# Fitting a nanobody to a greasy patch edged with charge

Valine, proline and aromatic side chains offer a binder nonpolar surface to bury, while aspartates resist burial unless they find a polar partner. This site, on a transcriptional regulator from Burkholderia, mixes both. The target's Pro37, Pro39, Phe60 and Pro61 lie in loops, while its Trp31, Pro41, Phe42, Val64 and Val68 sit in helices along with Asp27, Asp63 and Asp67.

Every structure and binding outcome here was computed, and none was measured.

The target: MDLRTYLDAERGRLVKLASAISAHASDISAWANKKRPVPVPFGWPIERATSGSVTRIDLFPHDVIRDVWPELAQQKEIA

The starting nanobody: QVQLVESGGGSVQAGGSLRLSCAASGNSEYLFIMGWFRQGPGKEREGVASIETFRGSTYYTDSVKGRFTISQDNAKNTIYLQMNSLKPEDTAMYFCAGVYAMAPDPLSVSGYKYWGRGTQVTVSS

A model of the two together, with the target as the first chain:
């Protein structure tokens, strides 16, 4: 699911995620509202902290995924 | 695809100043680190300066510290290199580069995937 949908599904998710990935809540809100792009180093931490609810494929365009995590781009192609 | 276009190169006398610009397009807003590299006559391409786009951390090769300043305008996906107190040994083709993931060495050529075509800087004595 996209990051905004994840945050809106349950009260307190923004504060929890901020703590889990060592980011400011205002930055996460800006990412969720597409005001600023998610920095690539936060991709795996967000996926891990959300237990896979928000994946790196949800967070980044295909050419970013292909460049940084080529195995993820191949998984979608195979499936 | 990411495209990087340098501008601002030219000829100046020693002691002069130039400001280089690198405009990025495509999915360039996801670039984690961008930098300037240069290649002088008969030399290998070397890192000059780089900047992490999220935190703004900067890195410089020793020969340019105190003379060159890298900066960014995130709203325009553009980085700049202010070059002051230029020396003849700064003469080179200057390249803009970028990558989505941090390289182990932010000044290493091998850490960067996307490259501009370069802009020539010539410093005469």
């Amino acid at each position: 699911m996209d990051l905004r949908t994840y945050l809106d599904a349950e009260r307190g998710r923004l504060v929890k995620l901020a703590s889990a990935i060592s980011a400011h809540a205002s930055d996460i809100s800006a990412w969720a509202n597409k005001k600023r792009p998610v920095p690539v180093p936060f991709g795996w931490p967000i996926e891990r902290a959300t237990s896979g609810s928000v994946t790196r494929i949800d967070l980044f365009p295909h050419d970013v995924i292909r460049d940084v995590w080529p195995e993820l781009a191949q998984q979608k192609e195979i499936a | 695809q990411v495209q990087l276009v340098e501008s601002g190169g030219g000829s100046v006398q020693a002691g002069g100043s130039l400001r280089l610009s690198c405009a990025a397009s495509g999915n360039s807003e996801y670039l984690f680190i961008m930098g300037w590299f240069r290649q002088g006559p008969g030399k290998e391409r070397e890192g000059v300066a780089s900047i992490e786009t999220f935190r703004g951390s900067t890195y410089y090769t020793d020969s340019v510290k105190g003379r060159f300043t890298i900066s960014q305008d995130n709203a325009k996906n553009t980085i700049y290199l202010q070059m002051n107190s230029l020396k003849p040994e700064d003469t080179a083709m200057y390249f803009c580069a970028g990558v989505y993931a941090m390289a182990p060495d932010p000044l290493s050529v091998s850490g960067y995937k996307y490259w501009g075509r370069g802009t020539q800087v010539t410093v005469s004595s």

Numbering runs sequentially along each chain, without an antibody scheme. Changes were always made to the nanobody, and each design was built from and compared with the best so far, called the parent. CDR1, CDR2 and CDR3 are the nanobody's binding loops.

## 1. Tyr100Leu and Tyr114Leu

In CDR3, Tyr100 lay against the target's Val64, Asp67 and Val68, and Tyr114 hydrogen-bonded to that same aspartate. With leucine at both positions, predicted binding strength shrank sharply. No reliable pose emerged. Leucine offers neither a broad ring nor a hydroxyl, and either loss may have mattered.

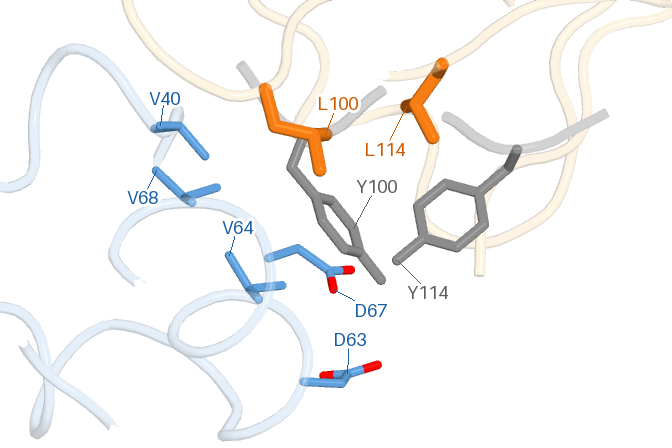
Tyr100Leu and Tyr114Leu near the target's Val64, Asp67 and Val68, with old side chains gray, new ones orange and target residues blue. These views use one predicted model apiece and draw its polar contacts as dashes; the text counts only contacts that most of the models share.

## 2. Tyr100Trp and Tyr114Asn

The same tyrosines, covering the target's valines and bonding to its Asp67, became tryptophan and asparagine. Against the parent, predicted binding was judged worse. The pose was uncertain, but an aromatic at 100 and a hydrogen-bond donor at 114 were apparently not enough.

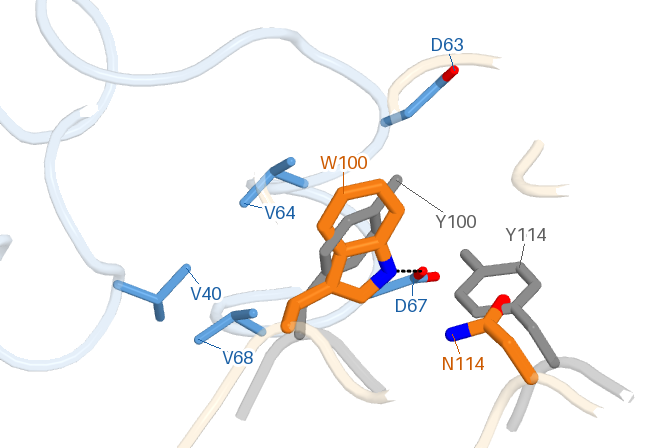
Tyr100Trp and Tyr114Asn beside the target's Val64, Asp67 and Val68.

## 3. Ile33Leu and Ser57Lys

Neither Ile33 in CDR1 nor Ser57 in CDR2 touched the target consistently. Given these changes, the nanobody was expected to bind better, and this design became the parent. Neither new side chain made steady contact either, so direct contacts do not explain the gain.

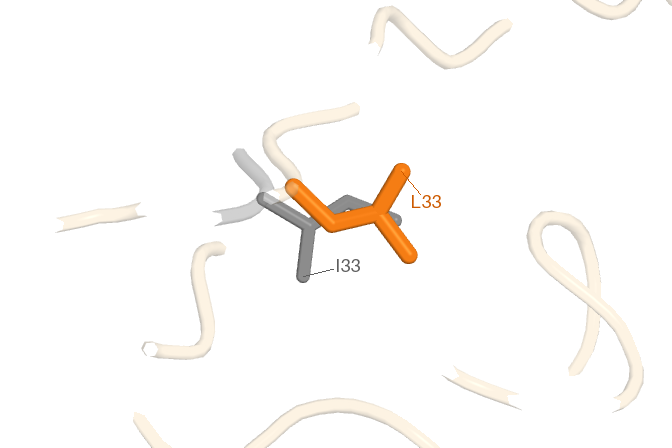
Ile33Leu, with no target residue close enough to draw.

## 4. Phe32Gln and Tyr100Asp

In the new parent, CDR1's Phe32 rested on the target's Pro39 and Pro41, while Tyr100 still covered its Val64 and Val68. When these changes were modeled, the complex was greatly destabilized and had no dependable pose. Two rings had given way to polar groups, probably poor partners for proline and valine.

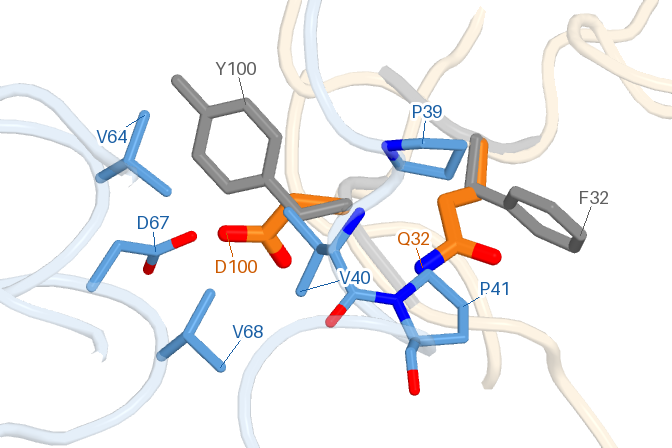
Phe32Gln and Tyr100Asp laid onto the parent's pose, near the target's Pro39, Pro41, Val64 and Asp67.

## 5. Arg55Lys and Tyr100Glu

Arg55 in CDR2 formed a salt bridge with the target's Asp27, and Tyr100 lay against its Val64, Asp67 and Val68. For this variant, computed binding strength fell steeply, leaving the pose unresolved. Lysine preserved the positive charge, so suspicion falls more on glutamate, which could repel the target's Asp67.

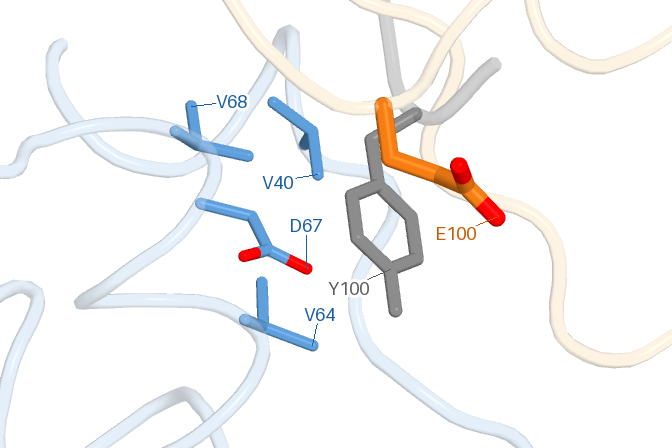
Tyr100Glu near the target's Val64, Asp67 and Val68.

## 6. Phe54Leu and Tyr100Gln

CDR2's Phe54 nestled among the target's Asp27, Trp31, Pro39 and Phe42, while Tyr100 covered the valine pair. Predicted binding was rated far below the parent's, and the nanobody could not be placed with confidence. Even without adding charge, removing these two rings seemed costly.

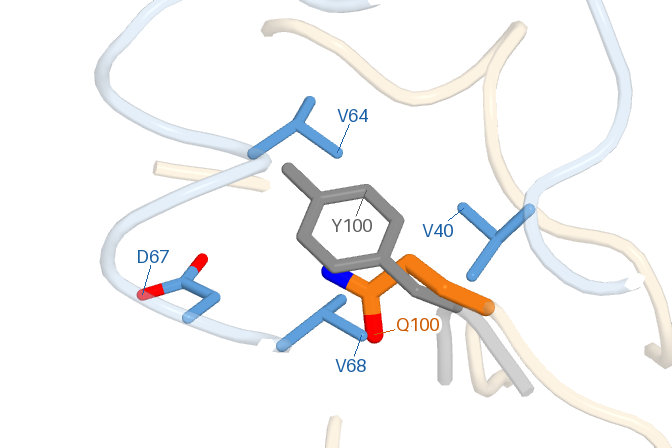
Tyr100Gln beside the target's Val64, Asp67 and Val68.

## 7. Tyr30Phe and Phe32Trp

In CDR1, Tyr30 touched the target's Pro37, Phe60, Pro61 and Val64, and Phe32 its Pro39 and Pro41. With these changes, the nanobody was predicted to bind far worse.

Phe30 kept the tyrosine's partners. Trp32 touched the target's Val40 and Pro41 but missed Pro39, and the nanobody's Phe54 lost the target's Asp27 and Phe42. The bulkier ring at 32 may have disturbed the neighboring loop's fit, though the lost hydroxyl at 30 cannot be excluded.

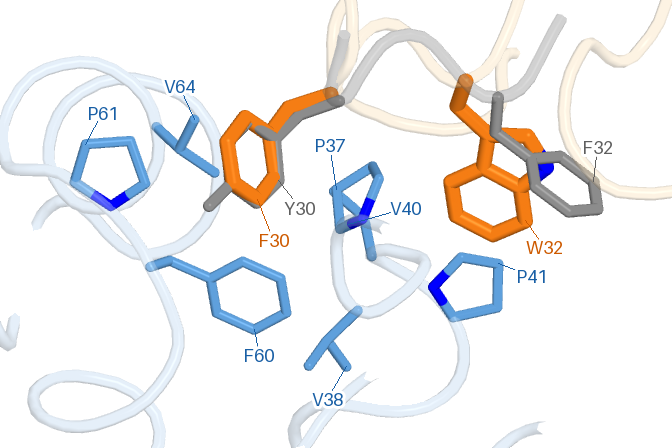
Tyr30Phe and Phe32Trp among the target's Pro37, Val40, Pro41, Phe60 and Pro61.

## 8. Tyr100Arg and Tyr114Arg

Both tyrosines met the target's Asp67, Tyr100 by packing and Tyr114 by a hydrogen bond. When two arginines were modeled, the complex was destabilized.

Arg100 nevertheless kept the old packing partners and formed salt bridges to the target's Asp63 and Asp67, the latter shared with Arg114. The nanobody's Tyr30 gained the target's Val40, while Lys113 stopped packing against Asp67. Perhaps the new salt bridges could not repay the cost of stripping water from clustered charges.

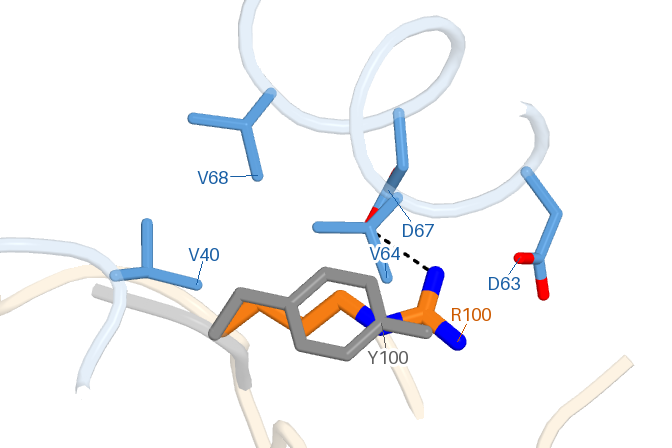
Tyr100Arg near the target's Asp63, Val64, Asp67 and Val68.

## 9. Phe32Leu and Tyr100Asp

Phe32 sat on the target's Pro39 and Pro41, and Tyr100 on its Val64, Asp67 and Val68. For this variant, predicted binding strength dropped heavily, with no trustworthy pose. As in design 4, aspartate at 100 was a plausible cause, and keeping position 32 nonpolar did not rescue it.

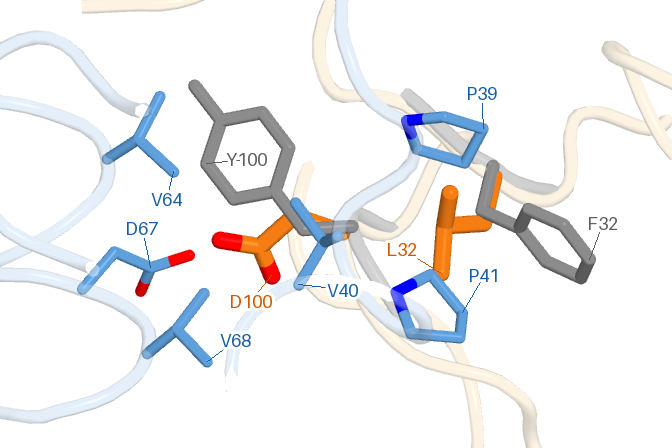
Phe32Leu and Tyr100Asp laid onto the parent's pose, near the target's Pro39, Pro41, Val64 and Asp67.

## 10. Tyr30Leu and Phe54Gln

Tyr30 occupied the patch around the target's Phe60 and Pro61, and Phe54 the one around its Trp31 and Phe42. Computed binding was judged much poorer than the parent's. No clear arrangement emerged, possibly because both patches lost a flat aromatic partner at once.

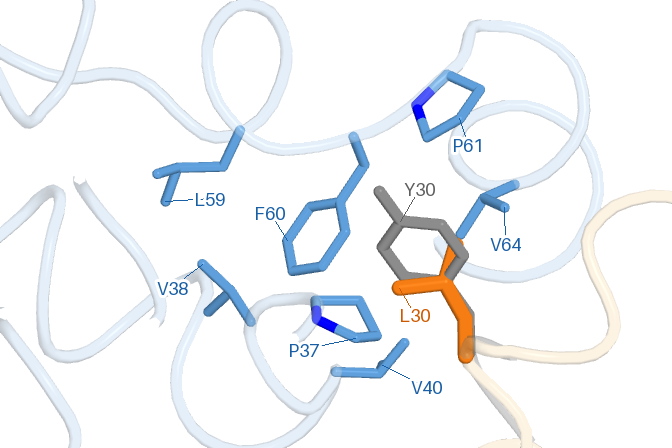
Tyr30Leu near the target's Pro37, Phe60, Pro61 and Val64.

## 11. Asn27Asp and Glu29Leu

In CDR1, Asn27 hydrogen-bonded to the target's Asp63, and Glu29 touched its Pro37. Given these changes, the nanobody was expected to bind far worse, and its placement was uncertain. Aspartate lacks asparagine's donor group and would probably repel the target's Asp63, although the leucine may also have contributed.

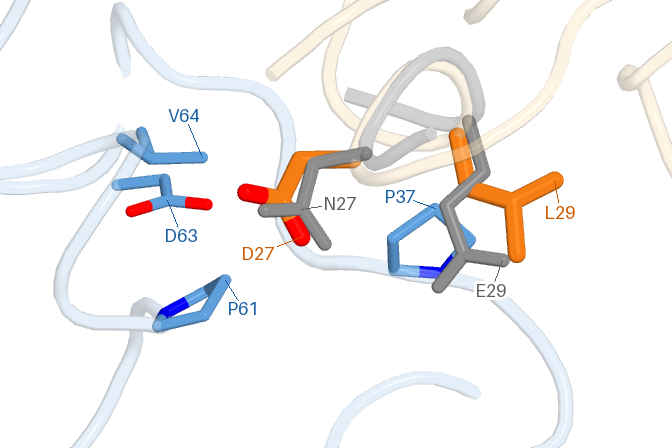
Asn27Asp and Glu29Leu near the target's Pro37 and Asp63.

## 12. Phe54Leu and Tyr114Lys

Phe54 contacted the target's Asp27, Trp31, Pro39 and Phe42, while Tyr114 bonded to its Asp67. Modeling these changes gave a less stable complex.

Leu54 made no steady contact, and the nanobody's Phe32 slipped off the target's Pro39. Lys114 gained a salt bridge to the target's Asp67 as Lys113 lost its own. The nanobody's Tyr100 added a hydrogen bond to that aspartate, and Asn27 packed against the target's Asp63. These gains apparently could not replace the aromatic packing.

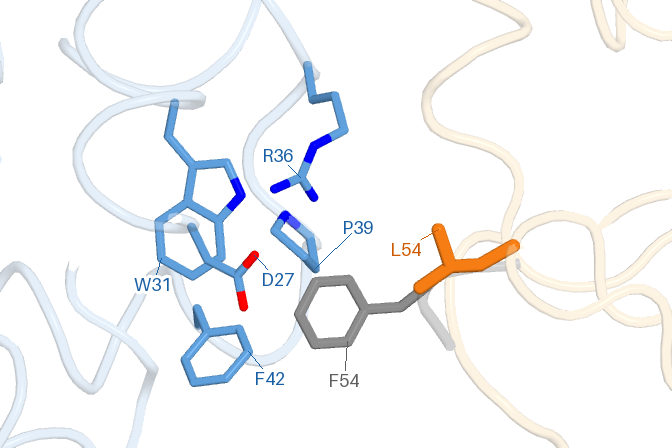
Phe54Leu near the target's Asp27, Trp31, Pro39 and Phe42.

## 13. Tyr30Arg and Arg55Tyr

Tyr30 lay on the target's Pro37, Phe60, Pro61 and Val64, and Arg55 paired with its Asp27. For this exchange, predicted binding strength fell a long way, without a credible pose. A charge aimed at a nonpolar patch was a likely problem, and the salt-bridging arginine was gone too.

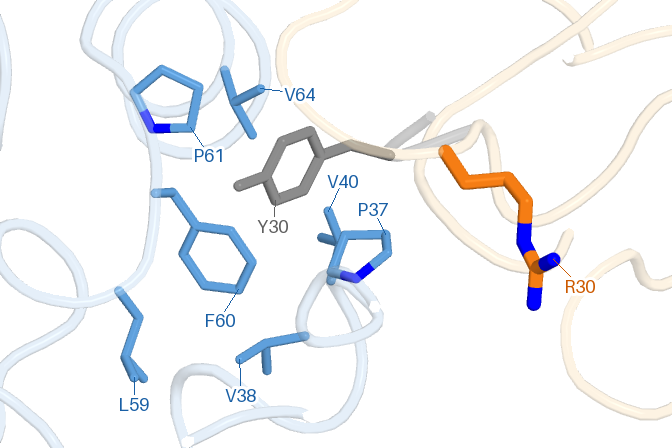
Tyr30Arg laid onto the parent's pose, near the target's Pro37, Phe60, Pro61 and Val64.

## 14. Tyr30Trp and Ala101Thr

Tyr30 covered that same nonpolar patch, while Ala101 in CDR3 had no steady partner. Predicted binding was judged better than the parent's, and both changes were carried forward.

Trp30 kept the tyrosine's contacts and also reached the target's Val38, while Thr101 packed against its Val68. The larger ring and threonine's methyl group may each have buried more nonpolar surface, but their contributions could not be separated.

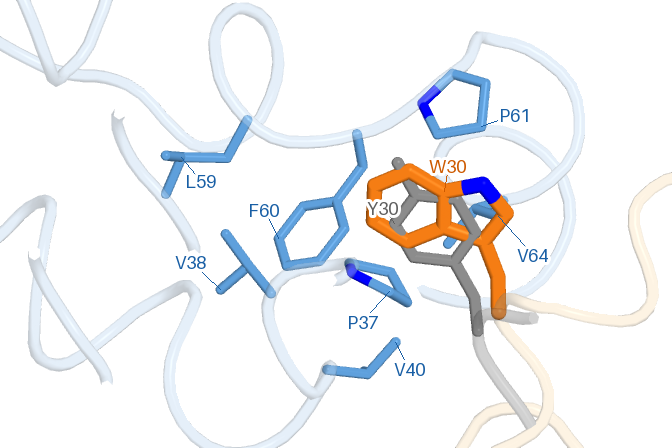
Tyr30Trp among the target's Pro37, Val38, Phe60, Pro61 and Val64.

## 15. Tyr100Asn and Thr101Ala

Tyr100 spanned the target's Val64, Asp67 and Val68, with Thr101 also touching Val68. With these changes, the nanobody was expected to bind much worse, and no convincing pose was found. The smaller side chains probably left the target's valines poorly covered.

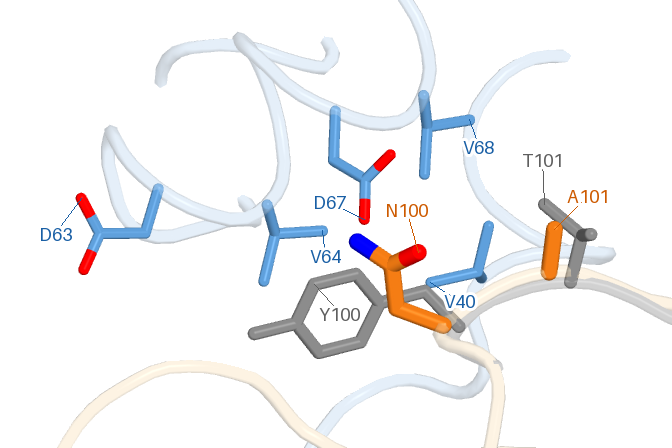
Tyr100Asn and Thr101Ala laid onto the parent's pose, near the target's Val64, Asp67 and Val68.

## 16. Glu29Pro and Trp30Tyr

Glu29 only grazed the target's Pro37, while Trp30 stretched from its Pro37 and Val38 to Val64. When these changes were modeled, the complex lost stability.

Pro29 made the same glancing contact, and Tyr30 missed the target's Val38. The nanobody's Asn27 gained the target's Val64, while Lys113 no longer packed against Asp67. The smaller ring or proline's backbone constraint could have been responsible.

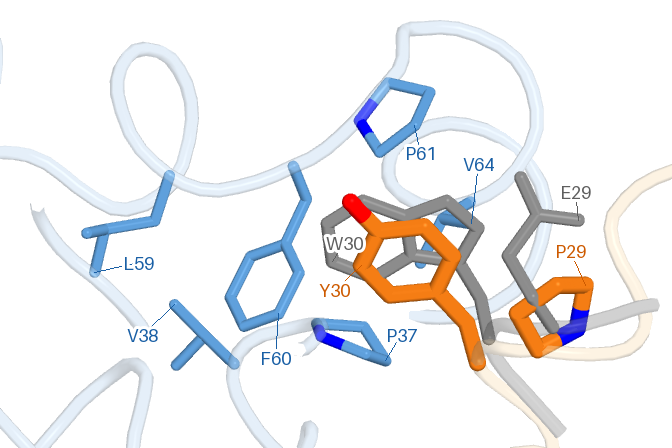
Glu29Pro and Trp30Tyr near the target's Pro37, Val38, Phe60 and Pro61.

## 17. Tyr100Lys and Tyr114Asn

Tyr100 covered the target's valine pair, and Tyr114 bonded to its Asp67. For this variant, computed binding strength shrank drastically, and the pose was unreliable. As with arginine, a positive charge beside the target's aspartates seemed a poor substitute for tyrosine, though position 114 had changed too.

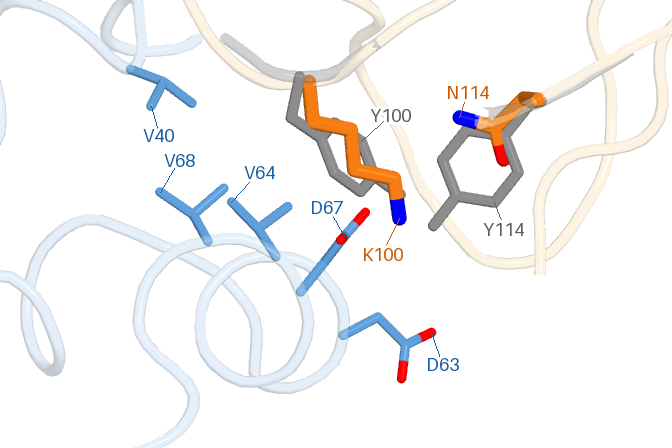
Tyr100Lys and Tyr114Asn laid onto the parent's pose, near the target's Asp63, Val64, Asp67 and Val68.

## 18. Trp30Tyr and Arg55Gly

Trp30 covered the patch that includes the target's Val38, and Arg55 paired with its Asp27. Predicted binding was judged about equal to that of the parent, which was retained.

Tyr30 lost the target's Val38, and Gly55 had no steady contact. Either both interactions were worth little, or glycine brought an offsetting benefit that the contacts do not reveal.

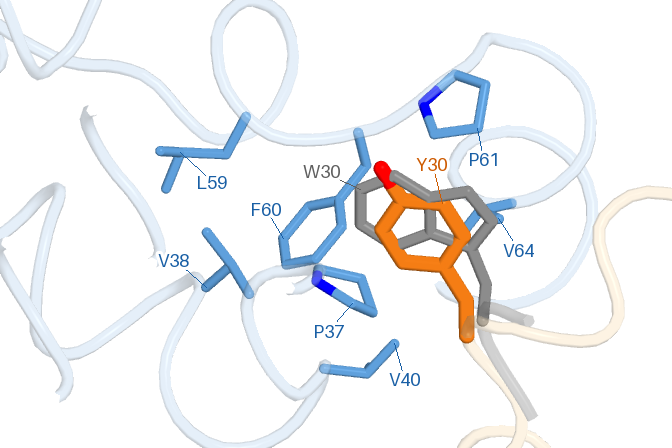
Trp30Tyr beside the target's Pro37, Val38, Phe60 and Pro61.

## 19. Trp30Tyr and Pro106Leu

Trp30 touched the target's Pro37, Val38, Phe60, Pro61 and Val64, while Pro106 in CDR3 made no lasting contact. Given these changes, the nanobody was predicted to bind worse.

Tyr30 again missed the target's Val38. Leu106 found no steady partner, and the nanobody's Thr101 lost the target's Val68, suggesting that the proline had helped shape CDR3.

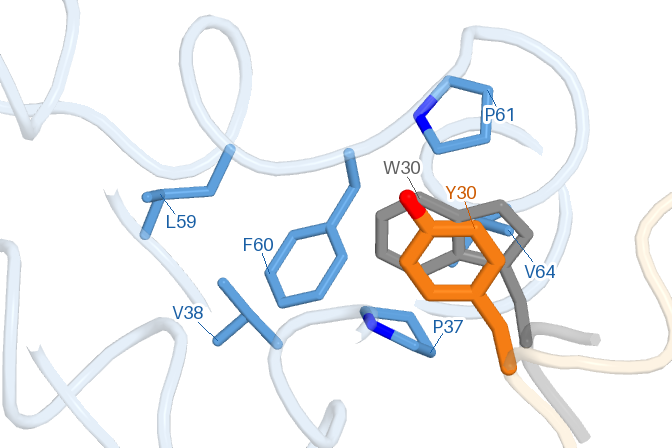
Trp30Tyr near the target's Pro37, Val38, Phe60 and Val64.

## What this target wants

Design 14 was the best overall, carrying Tyr30Trp, Ile33Leu, Ser57Lys and Ala101Thr. It was predicted to bind far better than the starting nanobody, with moderate confidence in the modeled interface.

Its sequence: QVQLVESGGGSVQAGGSLRLSCAASGNSEWLFLMGWFRQGPGKEREGVASIETFRGKTYYTDSVKGRFTISQDNAKNTIYLQMNSLKPEDTAMYFCAGVYTMAPDPLSVSGYKYWGRGTQVTVSS

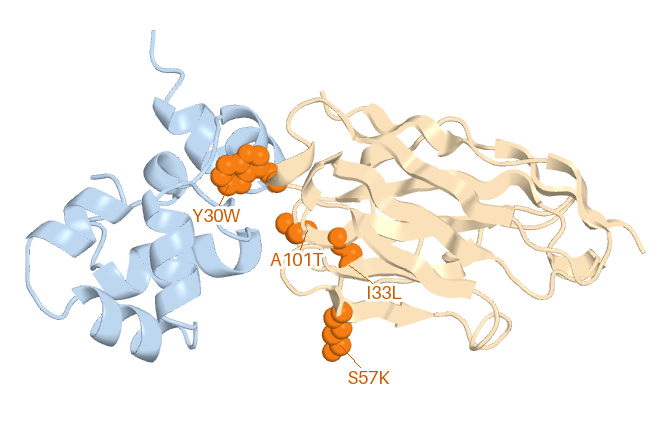
The final complex, with the target pale blue, the nanobody pale orange and side chains that differ from the start as orange spheres.

Because changes came in pairs, preferences at single positions remain inferences. The predictions favored an interface carried by aromatic rings: tryptophan or tyrosine at 30 over the target's Pro37, Phe60 and Pro61, Phe32 on its Pro39 and Pro41, Phe54 against its Trp31 and Phe42, and Tyr100 across its Val64 and Val68. Every design that replaced Phe32, Phe54 or Tyr100 was predicted to bind worse.

Around those rings, the predictions favored neutral hydrogen-bond donors, Asn27 for the target's Asp63 and Tyr114 for its Asp67, with Lys113 supplying a salt bridge to the latter. They also favored keeping Thr101 against the target's Val68 and Pro106 in CDR3. Leu33 and Lys57 helped as a pair for unexplained reasons, while Arg55 appeared dispensable.

The predictions argued against acidic side chains facing the target's aspartates, extra bulk at 32, and trading an aromatic ring for a smaller or charged group, even one that made new salt bridges.